The binder covers a surface formed by helices, strands and loops of a SnoaL-like domain-containing protein from Pseudomonadota. Hydrophobic side chains lie there among histidines and charged residues. No binding was measured: all structures and outcomes here are computed predictions.

Target: MENKEILRRALTSLFEDYRGRDSEFMNYFSPDYHQWANGQDTDLGGLIEHFDKLQEIRPDRKIEFIDIVSDGDIVFDQHVVTATLSETKKIQVDVFAKWIIRNGLIVRCEELTRHRDQGPE

Starting binder: MFEILEELERERVNGNILELLKVRREDDDDDDDDNPVRYLVAFSPGLYLALFDSYDDARRSYEELRRQ

Predicted complex (target, then binder):
Amino acid sequence: MENKEILRRALTSLFEDYRGRDSEFMNYFSPDYHQWANGQDTDLGGLIEHFDKLQEIRPDRKIEFIDIVSDGDIVFDQHVVTATLSETKKIQVDVFAKWIIRNGLIVRCEELTRHRDQGPE
Amino acid sequence: MFEILEELERERVNGNILELLKVRREDDDDDDDDNPVRYLVAFSPGLYLALFDSYDDARRSYEELRRQ
């Protein structure tokens, strides 16, 4: 399976079909996964803790991939995450990320995120 | 999903949005009338969401995030 498809499947599972440690994304993440996001470091356990907290709130979540490009082990992508809180309220976040995928496993992510403005009314 | 009762605070922090919302959970299971008002703190980097039973706890979280 190509690294771009691994990333697409893993993140879709994580955001749209999260089931804790029983999730499909667990098949694509290294136990030694490291993440740097917006100046903060975490690991696979911290990622799961974050999504467990989101699951308690139960927002409707969607991910949309804008671009994914790869060269060997390195994958760069741009995607948008949408959390729908109400009929009239959603939060959209642009994500730009570098991923390292080795032997079919995601081992590292470095990302920056920014709120997506919905534009003038 | 939530019903947004009031947007109490909204502030741009380093290009991201920090919000404090007064909410009530919309639940399809109506066997229980206990559907209290809650307070939601939302901060867009990393999609931070936290739900609080009290305004004071939510306000403290909001202020701490604002100072980051």

Each mutant is built on, and compared with, the baseline, the best design so far. In each contact, the binder's residue comes first and the target's second.

## Mutant 1

For binding, L21T, L47N and L49Q together are predicted to be highly detrimental. No reliable pose emerges. In the baseline, loop residue L47 packs against A83 and I91, strand residue L49 against L54, I57, P59 and L85, and L21 only grazes the target. Polar amides probably suit these greasy surfaces poorly.

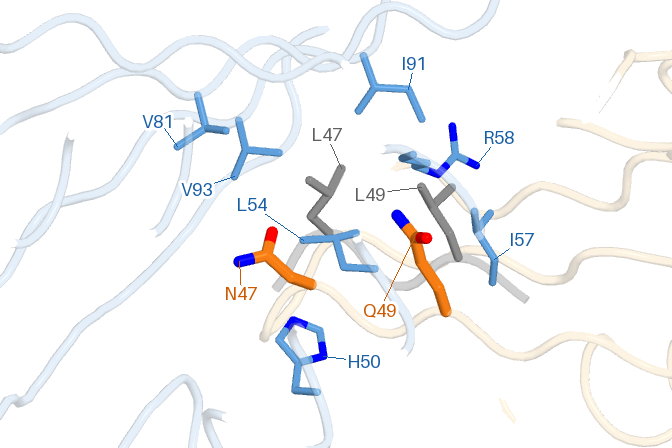
L49Q and L47N near target L54, I57 and I91, with old side chains gray, new ones orange and target residues blue. These views use one predicted model apiece and draw its polar contacts as dashes; the text goes by what most predictions agree on, which may be fewer bonds.

## Mutant 2

Bottom line on I4M, E19L and L49K: much poorer predicted binding. The binder has no dependable placement. These strand changes alter I4's packing on S86 and K89, remove E19's salt bridge to K89, and put a charge at hydrophobic position 49. Any could contribute.

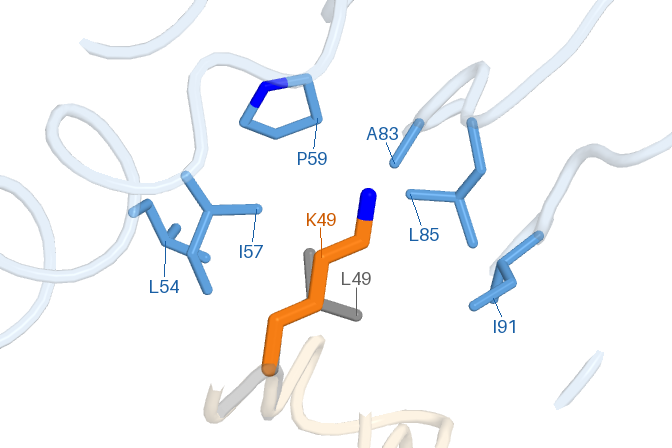
L49K, laid onto the earlier pose, near target L54, I57 and P59.

## Mutant 3

Given I17V and Y48Q, the mutant is expected to surpass the baseline in binding. On the second strand, V17 packs on H115 as isoleucine did. On the fourth, Q48 reaches H50, whereas tyrosine had no stable contact. G15 gains a backbone hydrogen bond with H115 and L47 reaches V81, although L49 leaves L85. Neither change can be credited alone, and both carry forward.

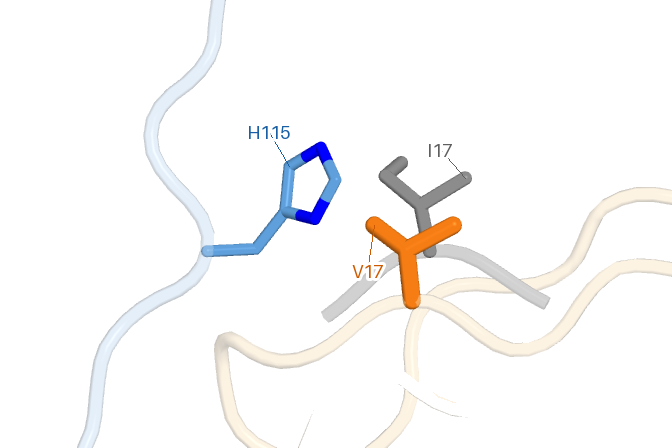
I17V beside target H115.

## Mutant 4

R12Q, G15L and L47N look strongly detrimental to predicted binding. The pose becomes uncertain. Strand residue R12 gives up the charge that pairs with D117, and leucine may strain the loop where G15 bonds to H115. Asparagine again replaces L47, a likely mismatch for F15, V81, A83 and I91.

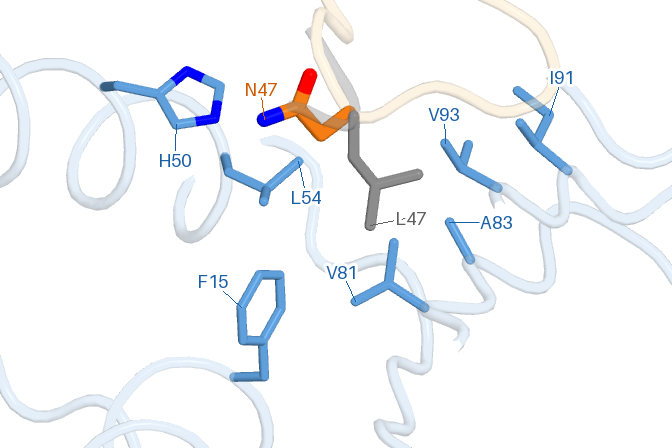
L47N, overlaid on the earlier pose, near target F15, V81, A83 and I91.

## Mutant 5

The verdict on M1I and R10Q is poorer predicted binding. The terminal residue shifts from S86 and E87 to D60. On the first strand, Q10 escapes arginine's like-charge proximity to K89 but forfeits its salt bridge to D117. The G15 bond to H115 also goes. These losses may outweigh the relieved repulsion.

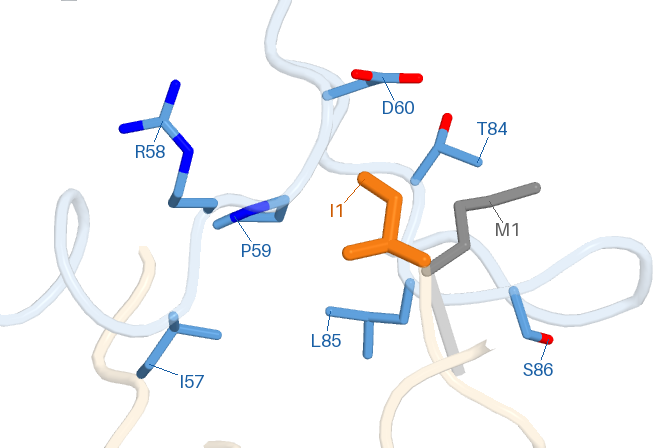
M1I near target D60 and S86.

## Mutant 6

With V17Q, G46L and A50L, expected binding roughly equals the baseline's. Q17 still packs on H115. Loop residue L46 keeps glycine's backbone hydrogen bond to H50 and adds packing there, while strand position 50 still only brushes I57. The added contact brings no evident gain, and the baseline stays.

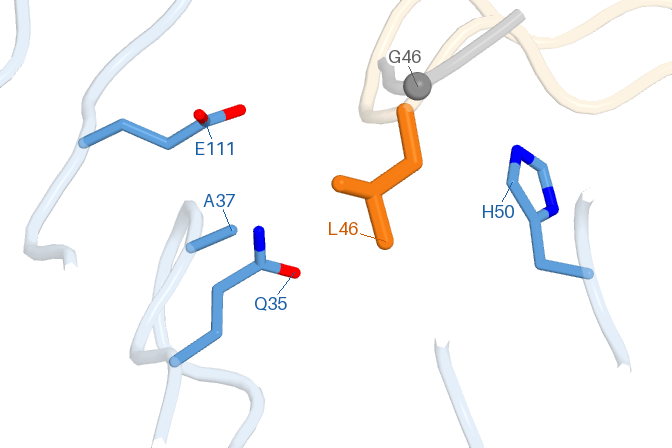
G46L beside target H50.

## Mutant 7

For binding, F2L, R12A and L40N are predicted to be very harmful. No convincing complex forms. In the baseline's strands, F2 packs on I57 and L85 and bonds to L85's backbone, L40 also covers L85, and R12 pairs with D117. Thinning the hydrophobic cover while removing a salt bridge may be too much.

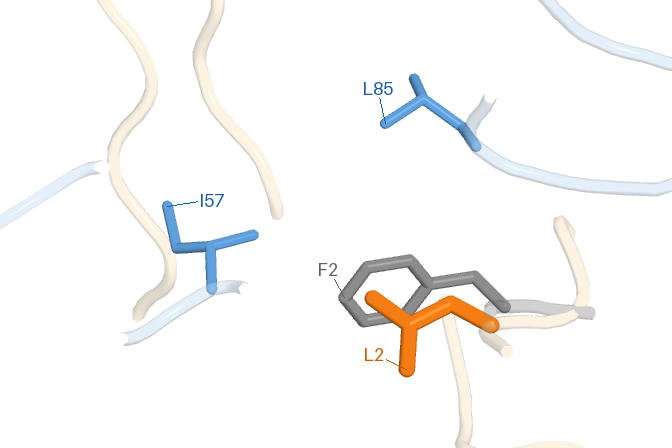
F2L, laid onto the earlier pose, near target I57 and L85.

## Mutant 8

Bottom line on M1F, I4H and L49M: far weaker predicted binding. F1 moves from S86 and E87 to P59 and D60, and H4 from S86 and K89 to L85. M49 keeps L54 and I57 but trades P59 for R58. L40 loses L85 and L47 loses I91, suggesting that the hydrophobic core of the interface has shifted.

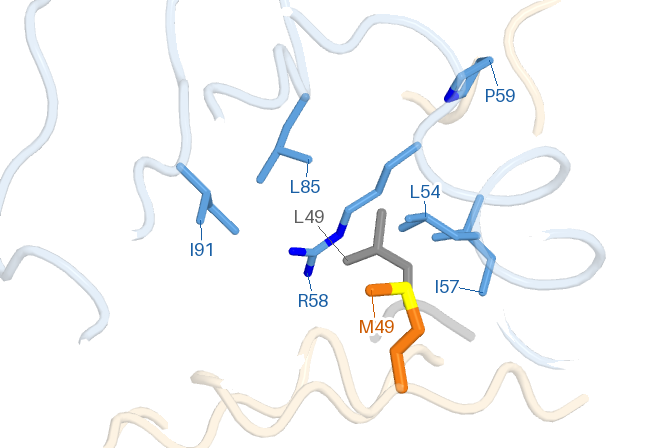
L49M among target L54, I57, R58 and P59.

## Mutant 9

Given F2H, R25H and A42N, the mutant is expected to fall far short of the baseline in binding. Its placement is unreliable. Histidine is more polar than F2, which covers I57 and L85, and probably too short to copy strand residue R25's hydrogen bonds to the E56 and I57 backbone. Strand residue A42 only skimmed I91.

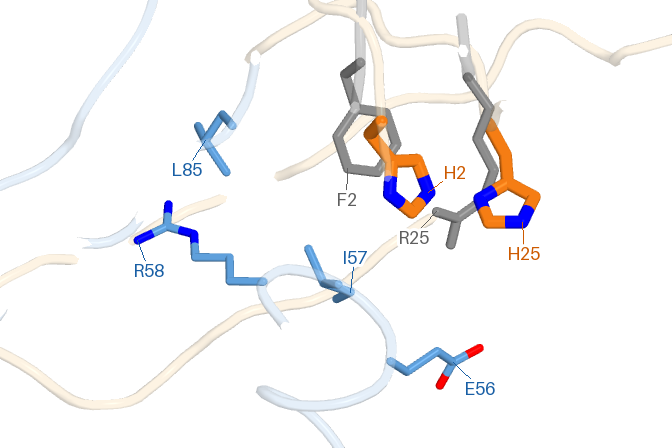
F2H and R25H near target E56, I57, R58 and L85.

## Mutant 10

For binding, V17I, N35G and R38Q are predicted to be neutral. I17 packs on H115 like valine, while loop position 35 and strand position 38 make no lasting contact either way. G15's bond to H115 disappears without apparent cost, so it seems dispensable here. The baseline stays.

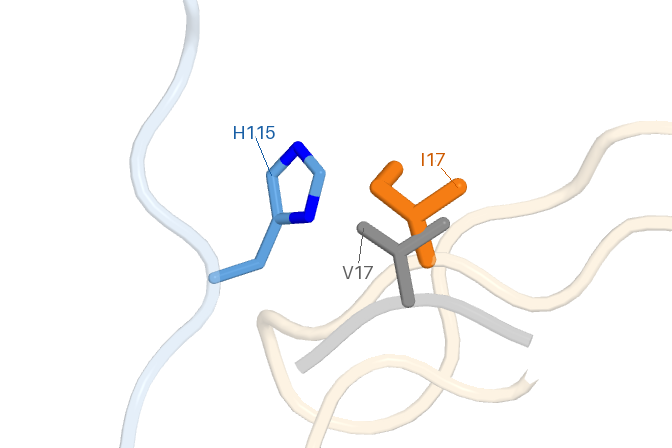
V17I beside target H115.

## Mutant 11

The outcome for V17R and A50V is much poorer predicted binding. R17 still packs on H115, and V50 hardly meets I57, like alanine. G15 loses its H115 bond and L49 loses P59. Arginine's charge or length may disturb the fit, but these contacts do not explain so large a drop.

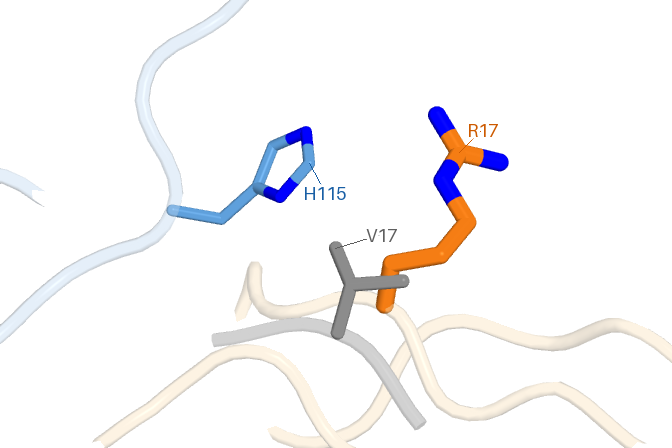
V17R beside target H115.

## Mutant 12

With N16Q, A42W and P45A, expected binding surpasses the baseline's. Strand residue Q16 keeps asparagine's hydrogen bonds to T113, and loop position 45 still just grazes N38 and T113. W42 spans I91 and H115, a plausible fit for a broad aromatic ring where alanine scarcely reached. L21 gains K89 and L47 loses V81. Credit remains shared, and all three changes carry forward.

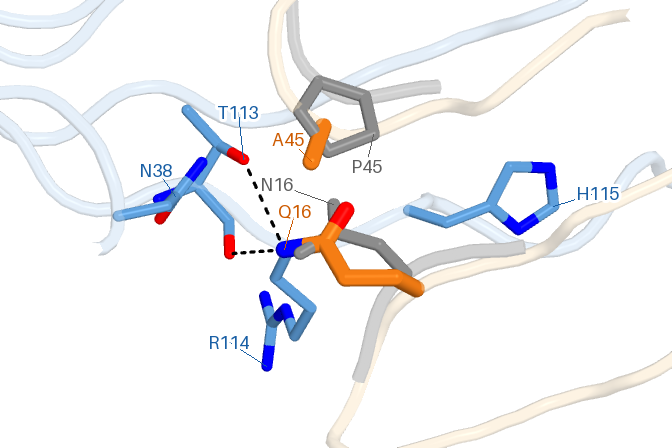
N16Q and P45A near target N38, T113 and H115.

## Mutant 13

Q16N, K22R and W42A are predicted to be neutral for binding. N16 retains the T113 bonds, and strand position 22 stays out of contact. A42 gives up tryptophan's packing, and the E7–K89 salt bridge and L47–I91 contact lapse. Surprisingly, these losses carry no clear cost, so tryptophan appears inessential. The baseline stays.

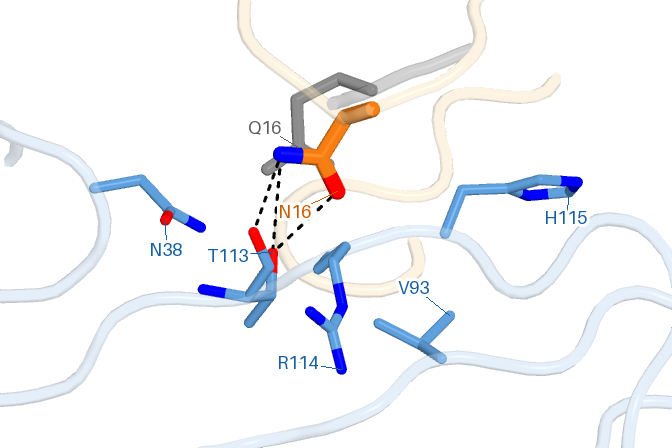
Q16N near target T113 and H115.

## Mutant 14

Bottom line on V17D, L21M and L47D: much poorer predicted binding. No trustworthy pose remains. Previously V17 packed on H115, strand residue L21 on K89, and L47 on A83 and I91. Burying aspartate at 47 is a likely problem, consistent with both L47N mutants, though no mutant isolates this position.

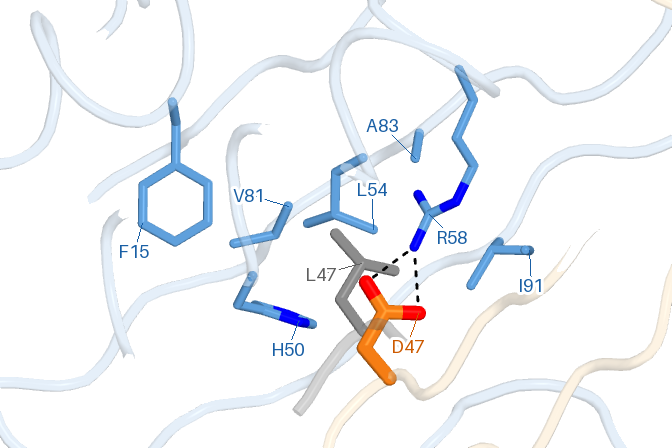
L47D near target V81, A83 and I91.

## Mutant 15

Given E3N, Q16N and L65K, the mutant is expected to match the baseline in binding. Strand position 3 and helix position 65 have no steady contact before or after, and I4 slips off K89. Either amide at 16 bonds to T113, so length seems unimportant there. Nothing carries forward.

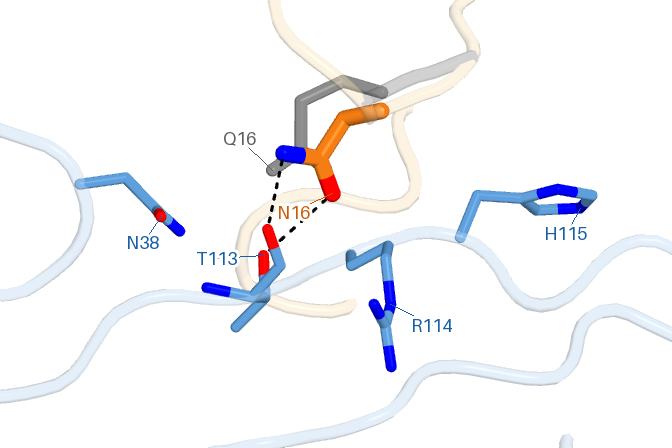
Q16N near target N38 and T113.

## Mutant 16

For binding, R10T, W42A and L65K are predicted to be detrimental. T10 leaves the interface, ending arginine's proximity to K89, and position 65 stays clear of the target. A42 loses the packing on I91 and H115, while E7 and L21 both lose K89. W42A and L65K each appeared in neutral mutants, which points toward R10T or the combination.

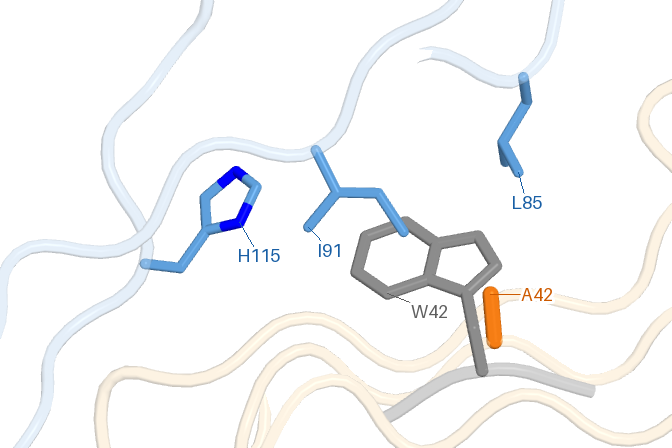
W42A near target I91 and H115.

## Mutant 17

The verdict on V17E and L18V is essentially unchanged predicted binding. E17 packs on H115 as valine does, and its strand neighbour at 18 has no stable contact with either side chain. Glutamate can perhaps lay its methylenes against the ring while keeping its charge exposed. The baseline stays.

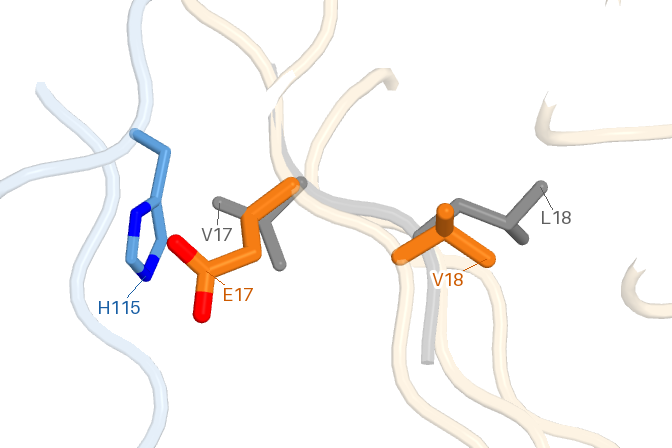
V17E and L18V near target H115.

## Mutant 18

With Q16N and W42V, expected binding about equals the baseline's. N16 preserves the T113 bonds, and V42 keeps I91 while giving up H115. A small hydrophobic side chain apparently suffices here, and the baseline stays.

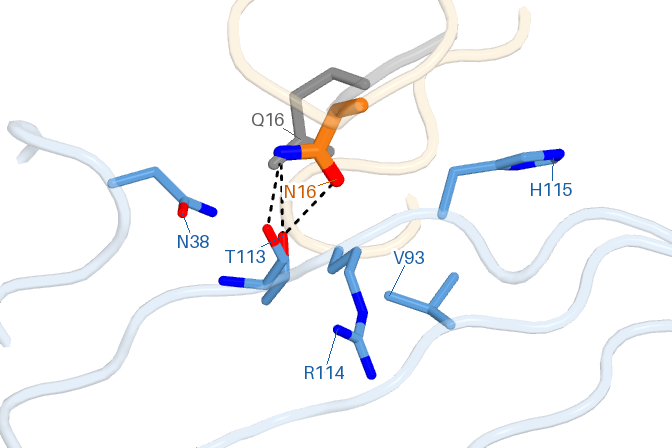
Q16N near target T113, R114 and H115.

## The best design

Mutant 12 is best overall, carrying N16Q, I17V, A42W, P45A and Y48Q. Its interface is confidently modelled, and its predicted binding is far better than the starting binder's.

Final binder: MFEILEELERERVNGQVLELLKVRREDDDDDDDDNPVRYLVWFSAGLQLALFDSYDDARRSYEELRRQ

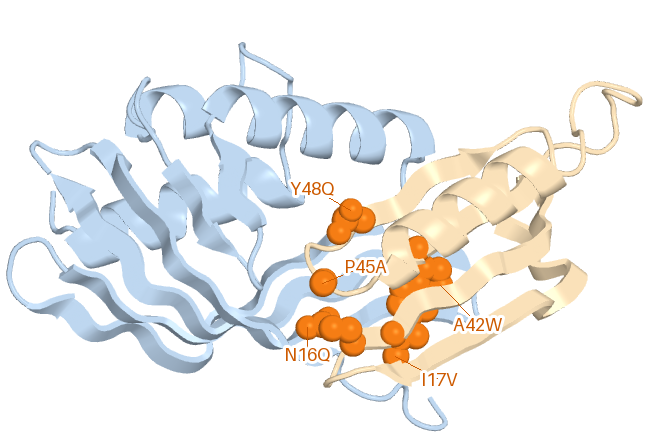
The final complex, with the target pale blue, the binder pale orange and side chains that differ from the start as orange spheres.

## What this target wants

The predictions favor a hydrophobic centre: binder L47 against target A83 and I91, L49 against L54, I57 and P59, and F2 and L40 over L85. Every mutant altering one of these fares far worse, although always alongside other changes.

Around that centre, they favor keeping binder R12 paired with target D117, E7 and E19 with K89, and R25 bonded to the I57 backbone. R10 also seems worth keeping despite its proximity to K89. Binder position 16 takes either amide for bonding to target T113. Position 17 accepts valine, isoleucine, glutamine or glutamate against H115. The best design has tryptophan at 42, though valine serves comparably.

The predictions argue chiefly against polar or charged side chains in the hydrophobic centre and, less certainly, against arginine or aspartate at binder position 17.